# Designing a nanobody against a ComEA family protein

A helical glutamate stood out at this site, its negative charge lying near a valine-rich strand and a loop bearing an arginine. It belonged to the target, a ComEA family DNA-binding protein from Candidatus Cyanaurora vandensis, possibly represented here by one domain. Computation alone supplied the structures and binding effects below, and none was measured.

Target sequence: QHKKHVTIHHKHRRPALGDAPTVRSAPLKPDAPKTVKSSTVVVDLNRATATELQQVKGIGKATADKIMAGRPYTAPTELVTKKVMSQKQFDKYKAQFTVTQ

Starting nanobody (VHH) sequence: QVQLQQSGGGLVQAGGSLRLSCAASGRTSSDYSMGWFRQAPGKEREFVGGIRWSSGMLTYADSVRGRFTISRDDAKATVYLQMNSLKPEDTAVYYCATYTPLGGIVDEDKVDIWGQGTQVTVSS

A model of the two together, with the target as the first chain:
Amino acid sequence: QHKKHVTIHHKHRRPALGDAPTVRSAPLKPDAPKTVKSSTVVVDLNRATATELQQVKGIGKATADKIMAGRPYTAPTELVTKKVMSQKQFDKYKAQFTVTQ
Amino acid sequence: QVQLQQSGGGLVQAGGSLRLSCAASGRTSSDYSMGWFRQAPGKEREFVGGIRWSSGMLTYADSVRGRFTISRDDAKATVYLQMNSLKPEDTAVYYCATYTPLGGIVDEDKVDIWGQGTQVTVSS
């Protein structure tokens, strides 16, 4: 097949036939099974999935499981009173937790 | 199929507040997110914030975090954007949207349905 012609030139921005069917971007979302950490999310302690809980730094799978086992929560501070995490850890991430009914 | 009806918007002085609403009708039972994008003159449309309906997880763009709050009324299938401490840079057309990416900042090409937009103008 192939080609031999070119790719080497330029990098690339263009591959093929028409070059282009380069995806226009859309569809390649390999879903990451492992947890992507994010400071821009706020998770609901009573409703979030284990994967969503793990988006908060400091929460791995074991802590996420403890959070789920301790439901329901009436306030985020119950993470500390139920011994799911230390006060120091809670203070670091508390802006990313919420509790709704 | 889903239809979105936006309300709210208008002119407000810097430092003020405004609340936008977006009601969804015709939704299926599949999980989805609803959120807000905005487009200022001469700029690309950008994500503002959103909520995953099933889990309540909220995501906000850094530029509005701490000033804007998303909430919802499940009975009305409505999401609200409460905008506080408004700045002239918040001036834009705001669009409600539904989409299936279920976390993180969302690019506009992932949106399934757009609302028609409402202008928000923040005067200095």
């Amino acid at each position: 097949q192939h080609k031999k012609h070119v790719t080497i030139h330029h990098k690339h921005r263009r591959p093929a036939l028409g070059d282009a069917p380069t995806v226009r971007s859309a569809p390649l979302k390999p879903d990451a099974p492992k947890t992507v950490k994010s400071s821009t999310v706020v998770v609901d302690l009573n409703r979030a999935t284990a994967t969503e809980l793990q988006q908060v730094k400091g929460i791995g799978k074991a802590t996420a499981d403890k959070i789920m086992a301790g439901r329901p929560y009436t306030a985020p501070t119950e993470l500390v009173t139920k011994k799911v995490m230390s006060q120091k850890q809670f203070d670091k991430y508390k802006a990313q937790f919420t509790v709704t009914q | 199929q889903v239809q979105l009806q936006q309300s709210g918007g208008g002119l407000v002085q810097a430092g003020g507040s405004l609340r936008l609403s977006c009601a969804a009708s015709g939704r299926t039972s599949s999980d989805y997110s609803m959120g807000w994008f905005r487009q200022a003159p001469g700029k690309e449309r950008e994500f503002v914030g959103g909520i995953r309906w099933s889990s309540g997880m909220l995501t906000y763009a850094d530029s509005v975090r701490g000033r804007f709050t998303i909430s919802r009324d499940d009975a009305k299938a409505t999401v609200y954007l409460q905008m506080n401490s408004l700045k002239p840079e918040d001036t834009a057309v705001y669009y409600c949207a539904t989409y299936t990416p279920l976390g993180g900042i969302v690019d506009e090409d992932k949106v399934d349905i757009w609302g028609q937009g409402t202008q928000v103008t923040v005067s200095s």

Residues are numbered sequentially along each chain, without an antibody scheme. Initially, the binder's CDR2 loop met that glutamate, target Glu52, while binder Leu58 and Tyr60 paired backbones with target Val42 and Thr40. Each round made replacements in the parent, meaning the best binder so far.

## Round 1: Arg52Tyr and Ser55Gln

Binder Arg52 formed a salt bridge with target Glu52, and binder Ser55 hydrogen-bonded to the same residue. Replacing them with tyrosine and glutamine was predicted to destabilize the complex severely. No reliable binding arrangement emerged. Losing the charge pair was a plausible cause, though the two effects could not be separated.

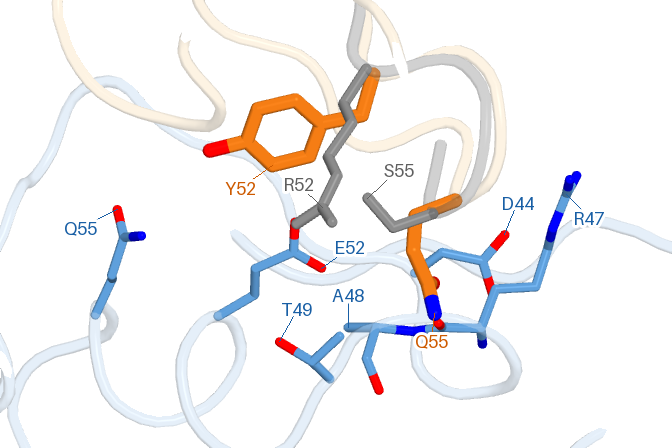
Arg52Tyr and Ser55Gln on the parent's pose, with old side chains gray, new ones orange, and target residues, including Arg47 and Glu52, blue. Here and below, any dashes link polar atoms that lie close in one sampled model; the text follows the consensus of the predictions, so the two can differ.

## Round 2: Leu58His

Binder Leu58 rested against target Val42 and shared a backbone hydrogen bond with it. Histidine here was predicted to diminish binding sharply, and the nanobody's placement became uncertain. A polar ring probably suited the valine less well than an aliphatic side chain did.

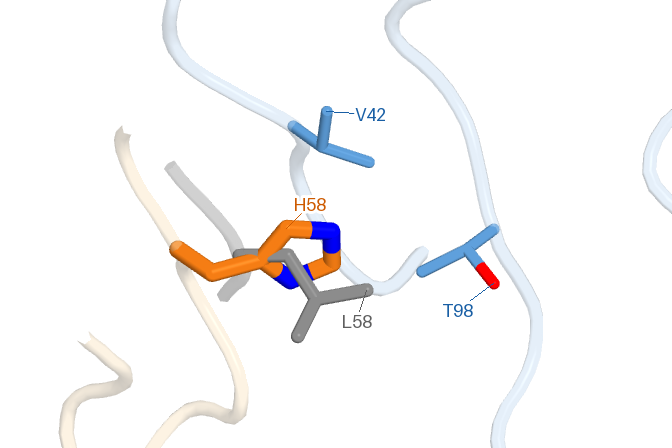
Leu58His beside target Val42 and Thr98.

## Round 3: Leu58Phe

The same leucine, lying against target Val42, became phenylalanine. This was predicted to destabilize the complex greatly, leaving no dependable model of the interface. Hydrophobicity alone was apparently insufficient, and a rigid ring may have been the wrong shape beside the paired backbones.

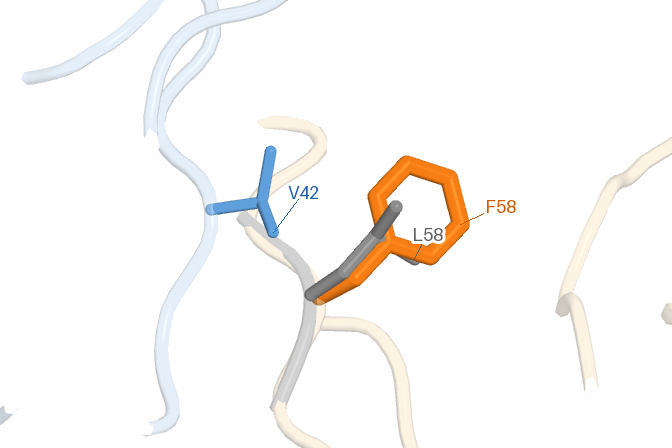
Leu58Phe on the parent's pose, beside target Val42.

## Round 4: Ser55Asn and Thr59Asp

Binder Ser55 hydrogen-bonded to target Glu52, while binder Thr59 grazed target Thr40 and Val41. Asparagine and aspartate in their places were predicted to diminish binding markedly. The variant could not be placed with confidence. The longer amide may have spoiled the hydrogen bond, or the new charge may have sat poorly near the valine.

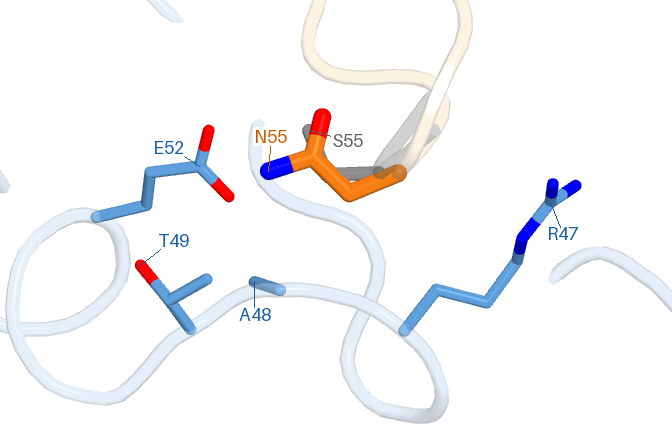
Ser55Asn on the parent's pose, near target Arg47, Thr49 and Glu52.

## Round 5: Met57Arg and Lys110Glu

Binder Met57 nestled against target Val41, Val43 and Glu52, whereas Lys110, in the binder's CDR3, had no lasting contact. Arginine and glutamate at these positions were predicted to destabilize the complex strongly, and no convincing orientation was found. Arginine might have seemed a partner for target Glu52, but burying its charge against valines was probably costly. Lys110Glu may also have contributed.

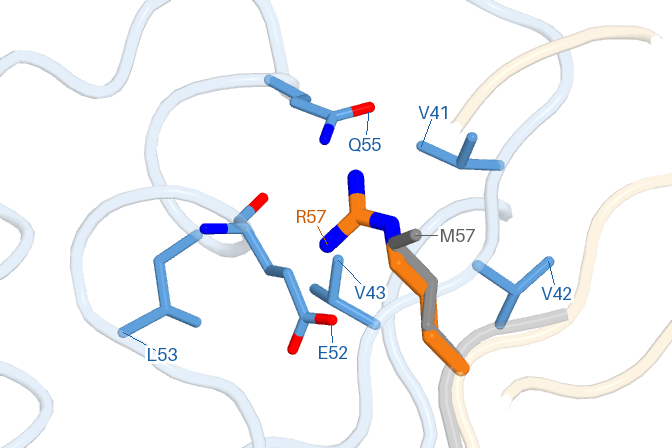
Met57Arg on the parent's pose, among target Val41, Val43 and Glu52.

## Round 6: Gly56Ser and Pro101Tyr

Binder Gly56 only brushed target Val42, and Pro101 in CDR3 had no consistent partner. Serine and tyrosine together were predicted to boost binding, and this variant became the parent.

Ser56 lay against target Asp44 and hydrogen-bonded to target Arg47, while Tyr101 made no regular contact. The nanobody shifted, bringing its Asp62 into packing and hydrogen bonding with target Ser38 and taking its Met57 off target Val41. A small hydroxyl group plausibly suited the charged loop, but removing proline could also have reshaped CDR3.

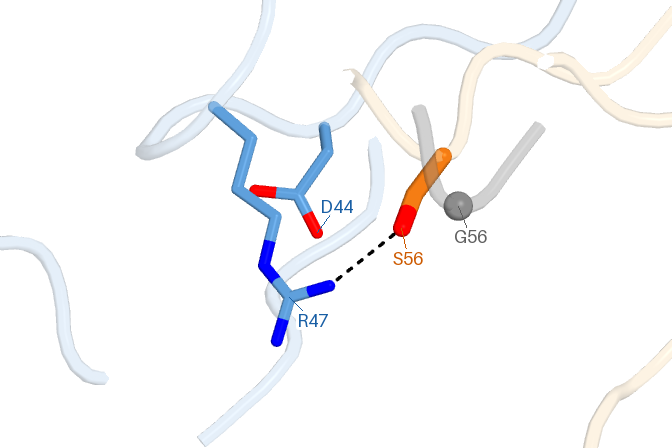
Gly56Ser beside target Asp44 and Arg47.

## Round 7: Ile105His

Ile105 in the binder's CDR3 leaned on target Ser38 and Ser39. Histidine was predicted to stabilize the complex and was carried forward.

His105 merely skimmed target Ser39. As the pose adjusted, binder Met57 regained target Val41, and binder Arg52 lost its packing against target Glu52 but kept the salt bridge. The benefit may have come from this repositioning, since histidine's own contact explained little.

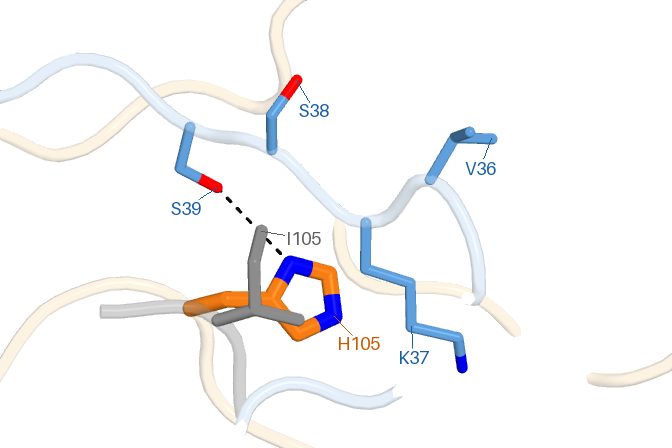
Ile105His alongside target Val36 through Ser39.

## Round 8: Arg52Gly and Leu58Asn

Binder Arg52 paired with the charge of target Glu52, and binder Leu58 covered target Val42. Exchanging them for glycine and asparagine was predicted to diminish binding drastically. No trustworthy complex resulted, probably because a salt bridge and a hydrophobic contact were given up together.

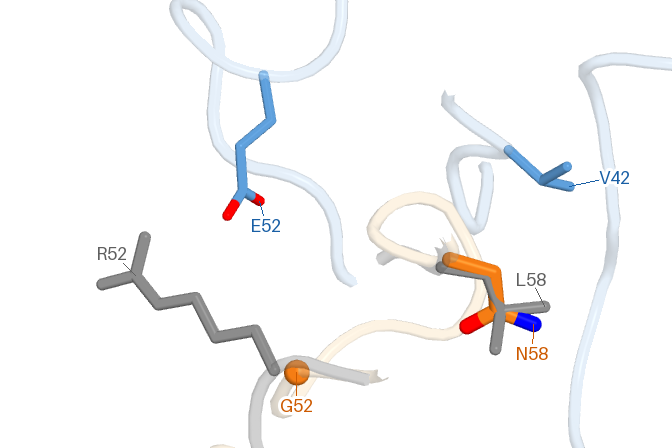
Arg52Gly and Leu58Asn on the parent's pose, with target Val42 and Glu52.

## Round 9: Ser54Gly

Binder Ser54 made only glancing contact with target Arg47. Glycine was predicted to destabilize the complex. It had no persistent contact, and because so little was lost directly, extra flexibility in CDR2 was a possible explanation.

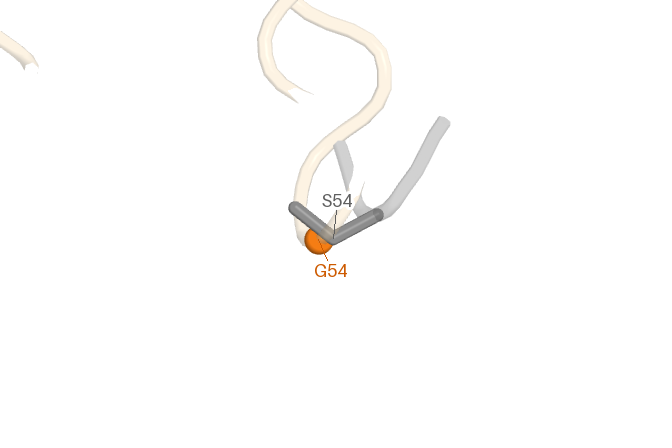
Ser54Gly, with no target residue close enough to be drawn.

## Round 10: Tyr101Leu and His105Ile

Binder Tyr101, without a regular partner, became leucine, and binder His105, lightly touching target Ser39, reverted to isoleucine. The pair was predicted to diminish binding substantially.

Leu101 found no partner either, and Ile105 just reached target Val36. Binder Asp62 lost its backbone bond to target Ser38 and its packing against that serine and the next. These CDR3 positions may therefore have influenced how the framework sat on the target.

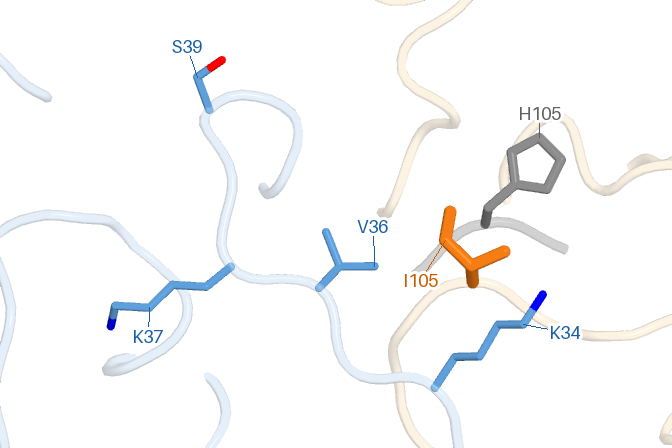
His105Ile near target Lys34, Val36, Lys37 and Ser39.

## Round 11: Ser55Phe

Phenylalanine replaced binder Ser55, a hydrogen-bond partner of target Glu52. The change was predicted to destabilize the complex heavily.

The ring settled against target Thr100 instead. Binder Ser54 and Ser56 gained backbone hydrogen bonds to target Arg47 and Asp44, respectively, but Ser56 lost its hydrogen bond to the arginine, and binder Leu58 stopped packing against target Val42. The bulky group seemingly cost one polar interaction and disturbed its neighbors too.

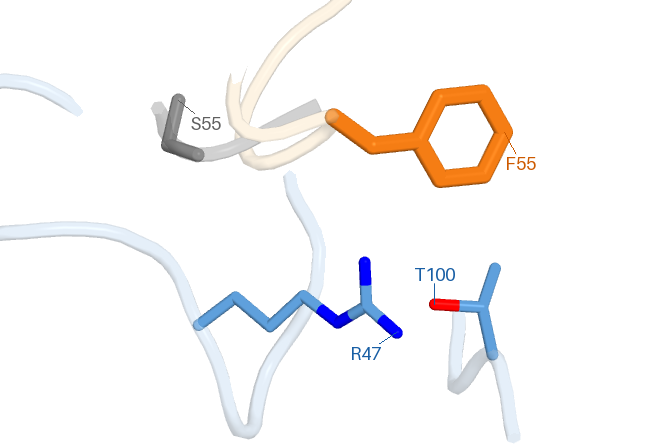
Ser55Phe near target Arg47 and Thr100, with the parent laid onto the new pose.

## Round 12: Asp107Ile

Asp107 in the binder's CDR3 had no sustained contact with the target. Isoleucine there was predicted to diminish binding. It packed against target Lys34 and Thr35 in a shifted pose, so the contacts did not explain the loss. An acidic residue may have better suited this lysine-rich stretch.

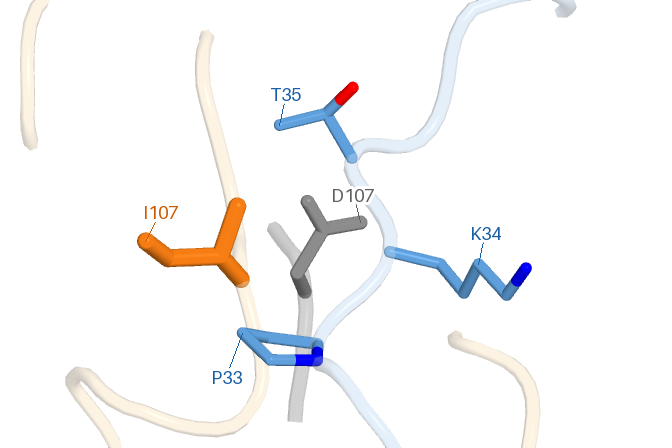
Asp107Ile near target Pro33, Lys34 and Thr35, with the parent laid onto the new pose.

## Round 13: Ser54Ala and Leu58Lys

Binder Ser54 grazed target Arg47, and binder Leu58 held target Val42 through both backbone and side chain. Alanine and lysine were predicted to destabilize the complex.

Ala54 kept the faint contact, while Lys58 kept the backbone bond but lost the packing. Flexible lysine perhaps allowed the backbone pairing more readily than the rings had, without matching leucine's hydrophobic fit. Alanine's share remained unknown.

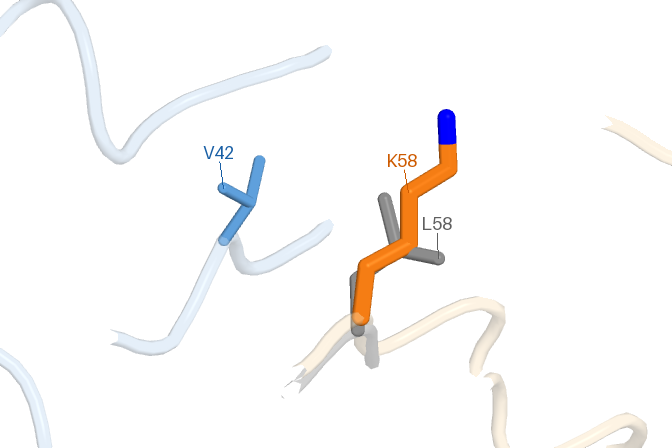
Leu58Lys beside target Val42.

## Round 14: Arg52Ser and Ser56Asn

Binder Arg52 supplied the salt bridge to target Glu52, and binder Ser56 engaged target Asp44 and Arg47. Serine and asparagine in their places were predicted to diminish binding steeply.

Ser52 no longer held the target, while Asn56 packed against target Asp44 and hydrogen-bonded to it and to target Thr100. Those new bonds probably could not repay the lost charge pair.

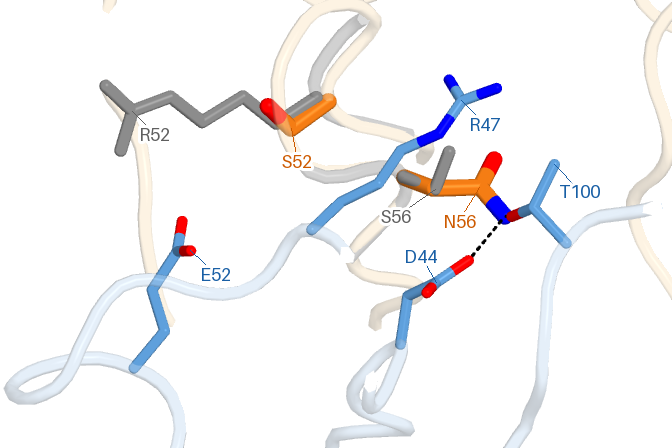
Arg52Ser and Ser56Asn with target Asp44, Arg47, Glu52 and Thr100.

## Round 15: Thr59Asn and Tyr101Ser

In this parent, binder Thr59 sat against target Val41, while binder Tyr101 still lacked a firm contact. Asparagine and serine were predicted to destabilize the complex considerably.

Asn59 only skirted target Ser39, Thr40 and Val41, Ser101 gained no partner, and binder Asp62 lost its packing against target Ser39. Threonine's methyl group may have suited the valine, or tyrosine may have supported the shape of CDR3.

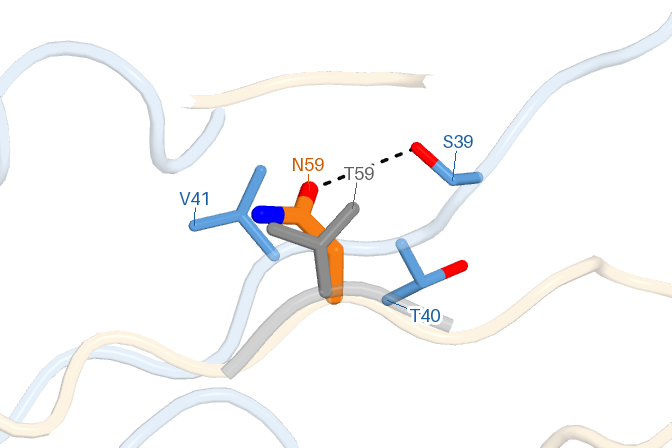
Thr59Asn beside target Ser39, Thr40 and Val41.

## Round 16: Met57Ile

Binder Met57 now touched target Val41, Val43, Glu52 and Gln55. Isoleucine was predicted to diminish binding severely, and the bound arrangement was left unresolved. Although also hydrophobic, isoleucine is shorter and branches near the backbone, so it probably could not fill the same space.

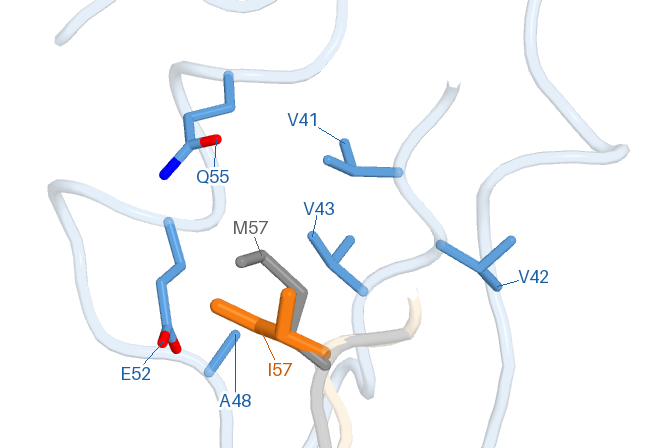
Met57Ile on the parent's pose, among target Val41, Val43, Glu52 and Gln55.

## Round 17: Ser54Asp

Binder Ser54, at the fringe of target Arg47, became aspartate. This was predicted to destabilize the complex greatly, with no credible placement of the nanobody. A nearby arginine did not guarantee a useful salt bridge. Repulsion from target Asp44 or Glu52 was possible, as was distortion of CDR2.

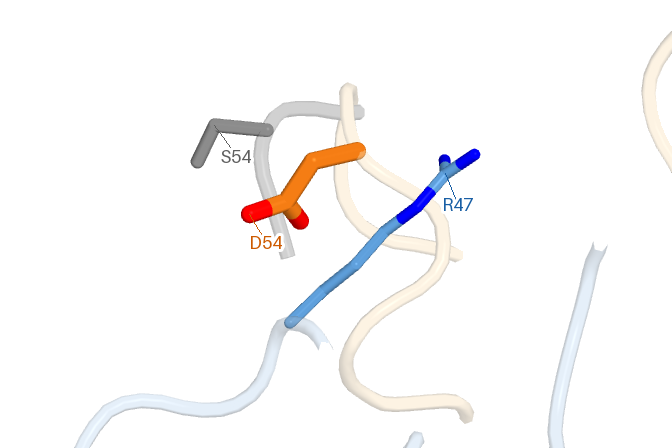
Ser54Asp on the parent's pose, near target Arg47.

## Round 18: Ser55His and His105Trp

Binder Ser55 hydrogen-bonded to target Glu52, and binder His105 brushed target Ser39. Histidine and tryptophan, respectively, were predicted to diminish binding.

His55 lay against target Arg47, while Trp105 packed against target Lys37 and Ser38 and made a backbone hydrogen bond to target Ser39. As with Ser55Phe, binder Ser54 and Ser56 gained backbone bonds, but Ser56 lost its hydrogen bond to target Arg47. Losing this and the bond to the glutamate probably outweighed the additions.

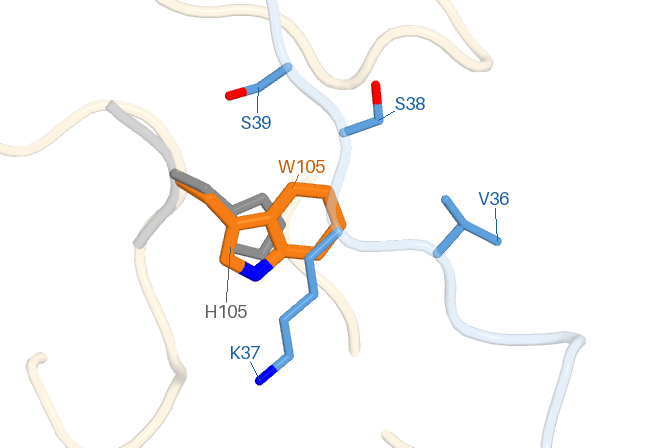
His105Trp along target Val36 through Ser39, with the parent laid onto the new pose.

## Round 19: Met57Phe and Asp109Leu

Binder Met57 lay among target Val41, Val43, Glu52 and Gln55, while Asp109 in CDR3 had no stable partner. Phenylalanine and leucine were predicted to boost binding, and both were kept.

Phe57 retained all of methionine's partners except Gln55. Leu109 packed against target Val36 and paired backbones with target Lys34. In the shifted pose, binder Phe37 and Phe47 met target Pro33 and Val36, respectively, and binder Gly104 made a backbone hydrogen bond to target Gln55. Binder Tyr60 lost its packing against target Val42. Broader hydrophobic burial was a likely reason for the gain, though neither replacement was tested alone.

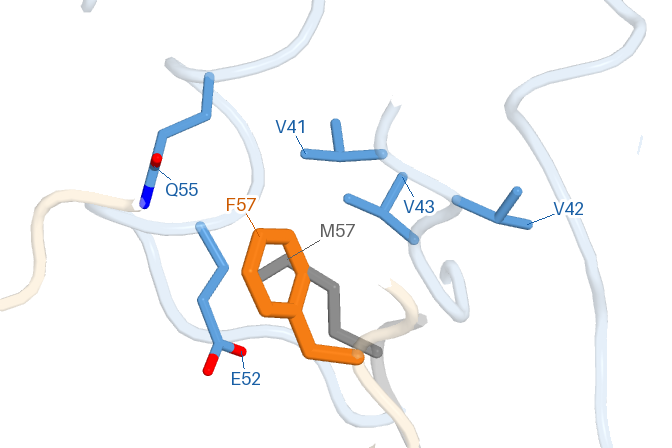
Met57Phe among target Val41, Val43, Glu52 and Gln55, with the parent laid onto the new pose.

## The resulting design

The best design came from round 19 and carried Gly56Ser, Met57Phe, Pro101Tyr, Ile105His and Asp109Leu. Together these were predicted to stabilize the complex greatly relative to the start, and the interface was modelled with confidence.

Final sequence: QVQLQQSGGGLVQAGGSLRLSCAASGRTSSDYSMGWFRQAPGKEREFVGGIRWSSSFLTYADSVRGRFTISRDDAKATVYLQMNSLKPEDTAVYYCATYTYLGGHVDELKVDIWGQGTQVTVSS

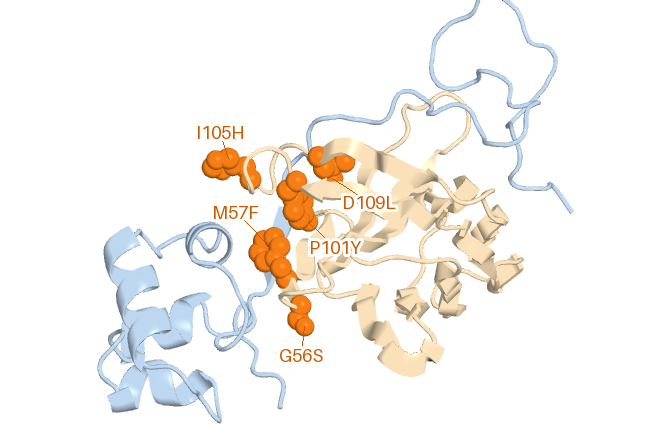
The whole final complex, with the target pale blue, the binder pale orange, and side chains that differ from the start as orange spheres.

## What this target wants from a binder

The predictions favored a closely fitted CDR2. Binder Arg52 and Ser55 offered target Glu52 a positive charge and a small hydrogen-bond donor, with serines also favored at binder positions 54 and 56 near target Arg47. The target's Val41 to Val43 stretch was best served by methionine or phenylalanine at binder position 57, leucine at 58 and threonine at 59, although several of these preferences rested on paired replacements.

Backbone pairing through binder Leu58, Tyr60, Asp62, Asp107 and Leu109 extended the interface along the target chain. In CDR3, the favored combination was tyrosine at 101, histidine at 105, aspartate at 107 and a hydrophobic leucine at 109, facing target Val36.

In the binder, the predictions disfavored removing Arg52, enlarging Ser55, placing glycine or aspartate at 54, using isoleucine or probably arginine at 57, and putting rings or polar groups at 58. New contacts generally failed to improve predicted binding when they came at the expense of the salt bridge or hydrogen bond to target Glu52.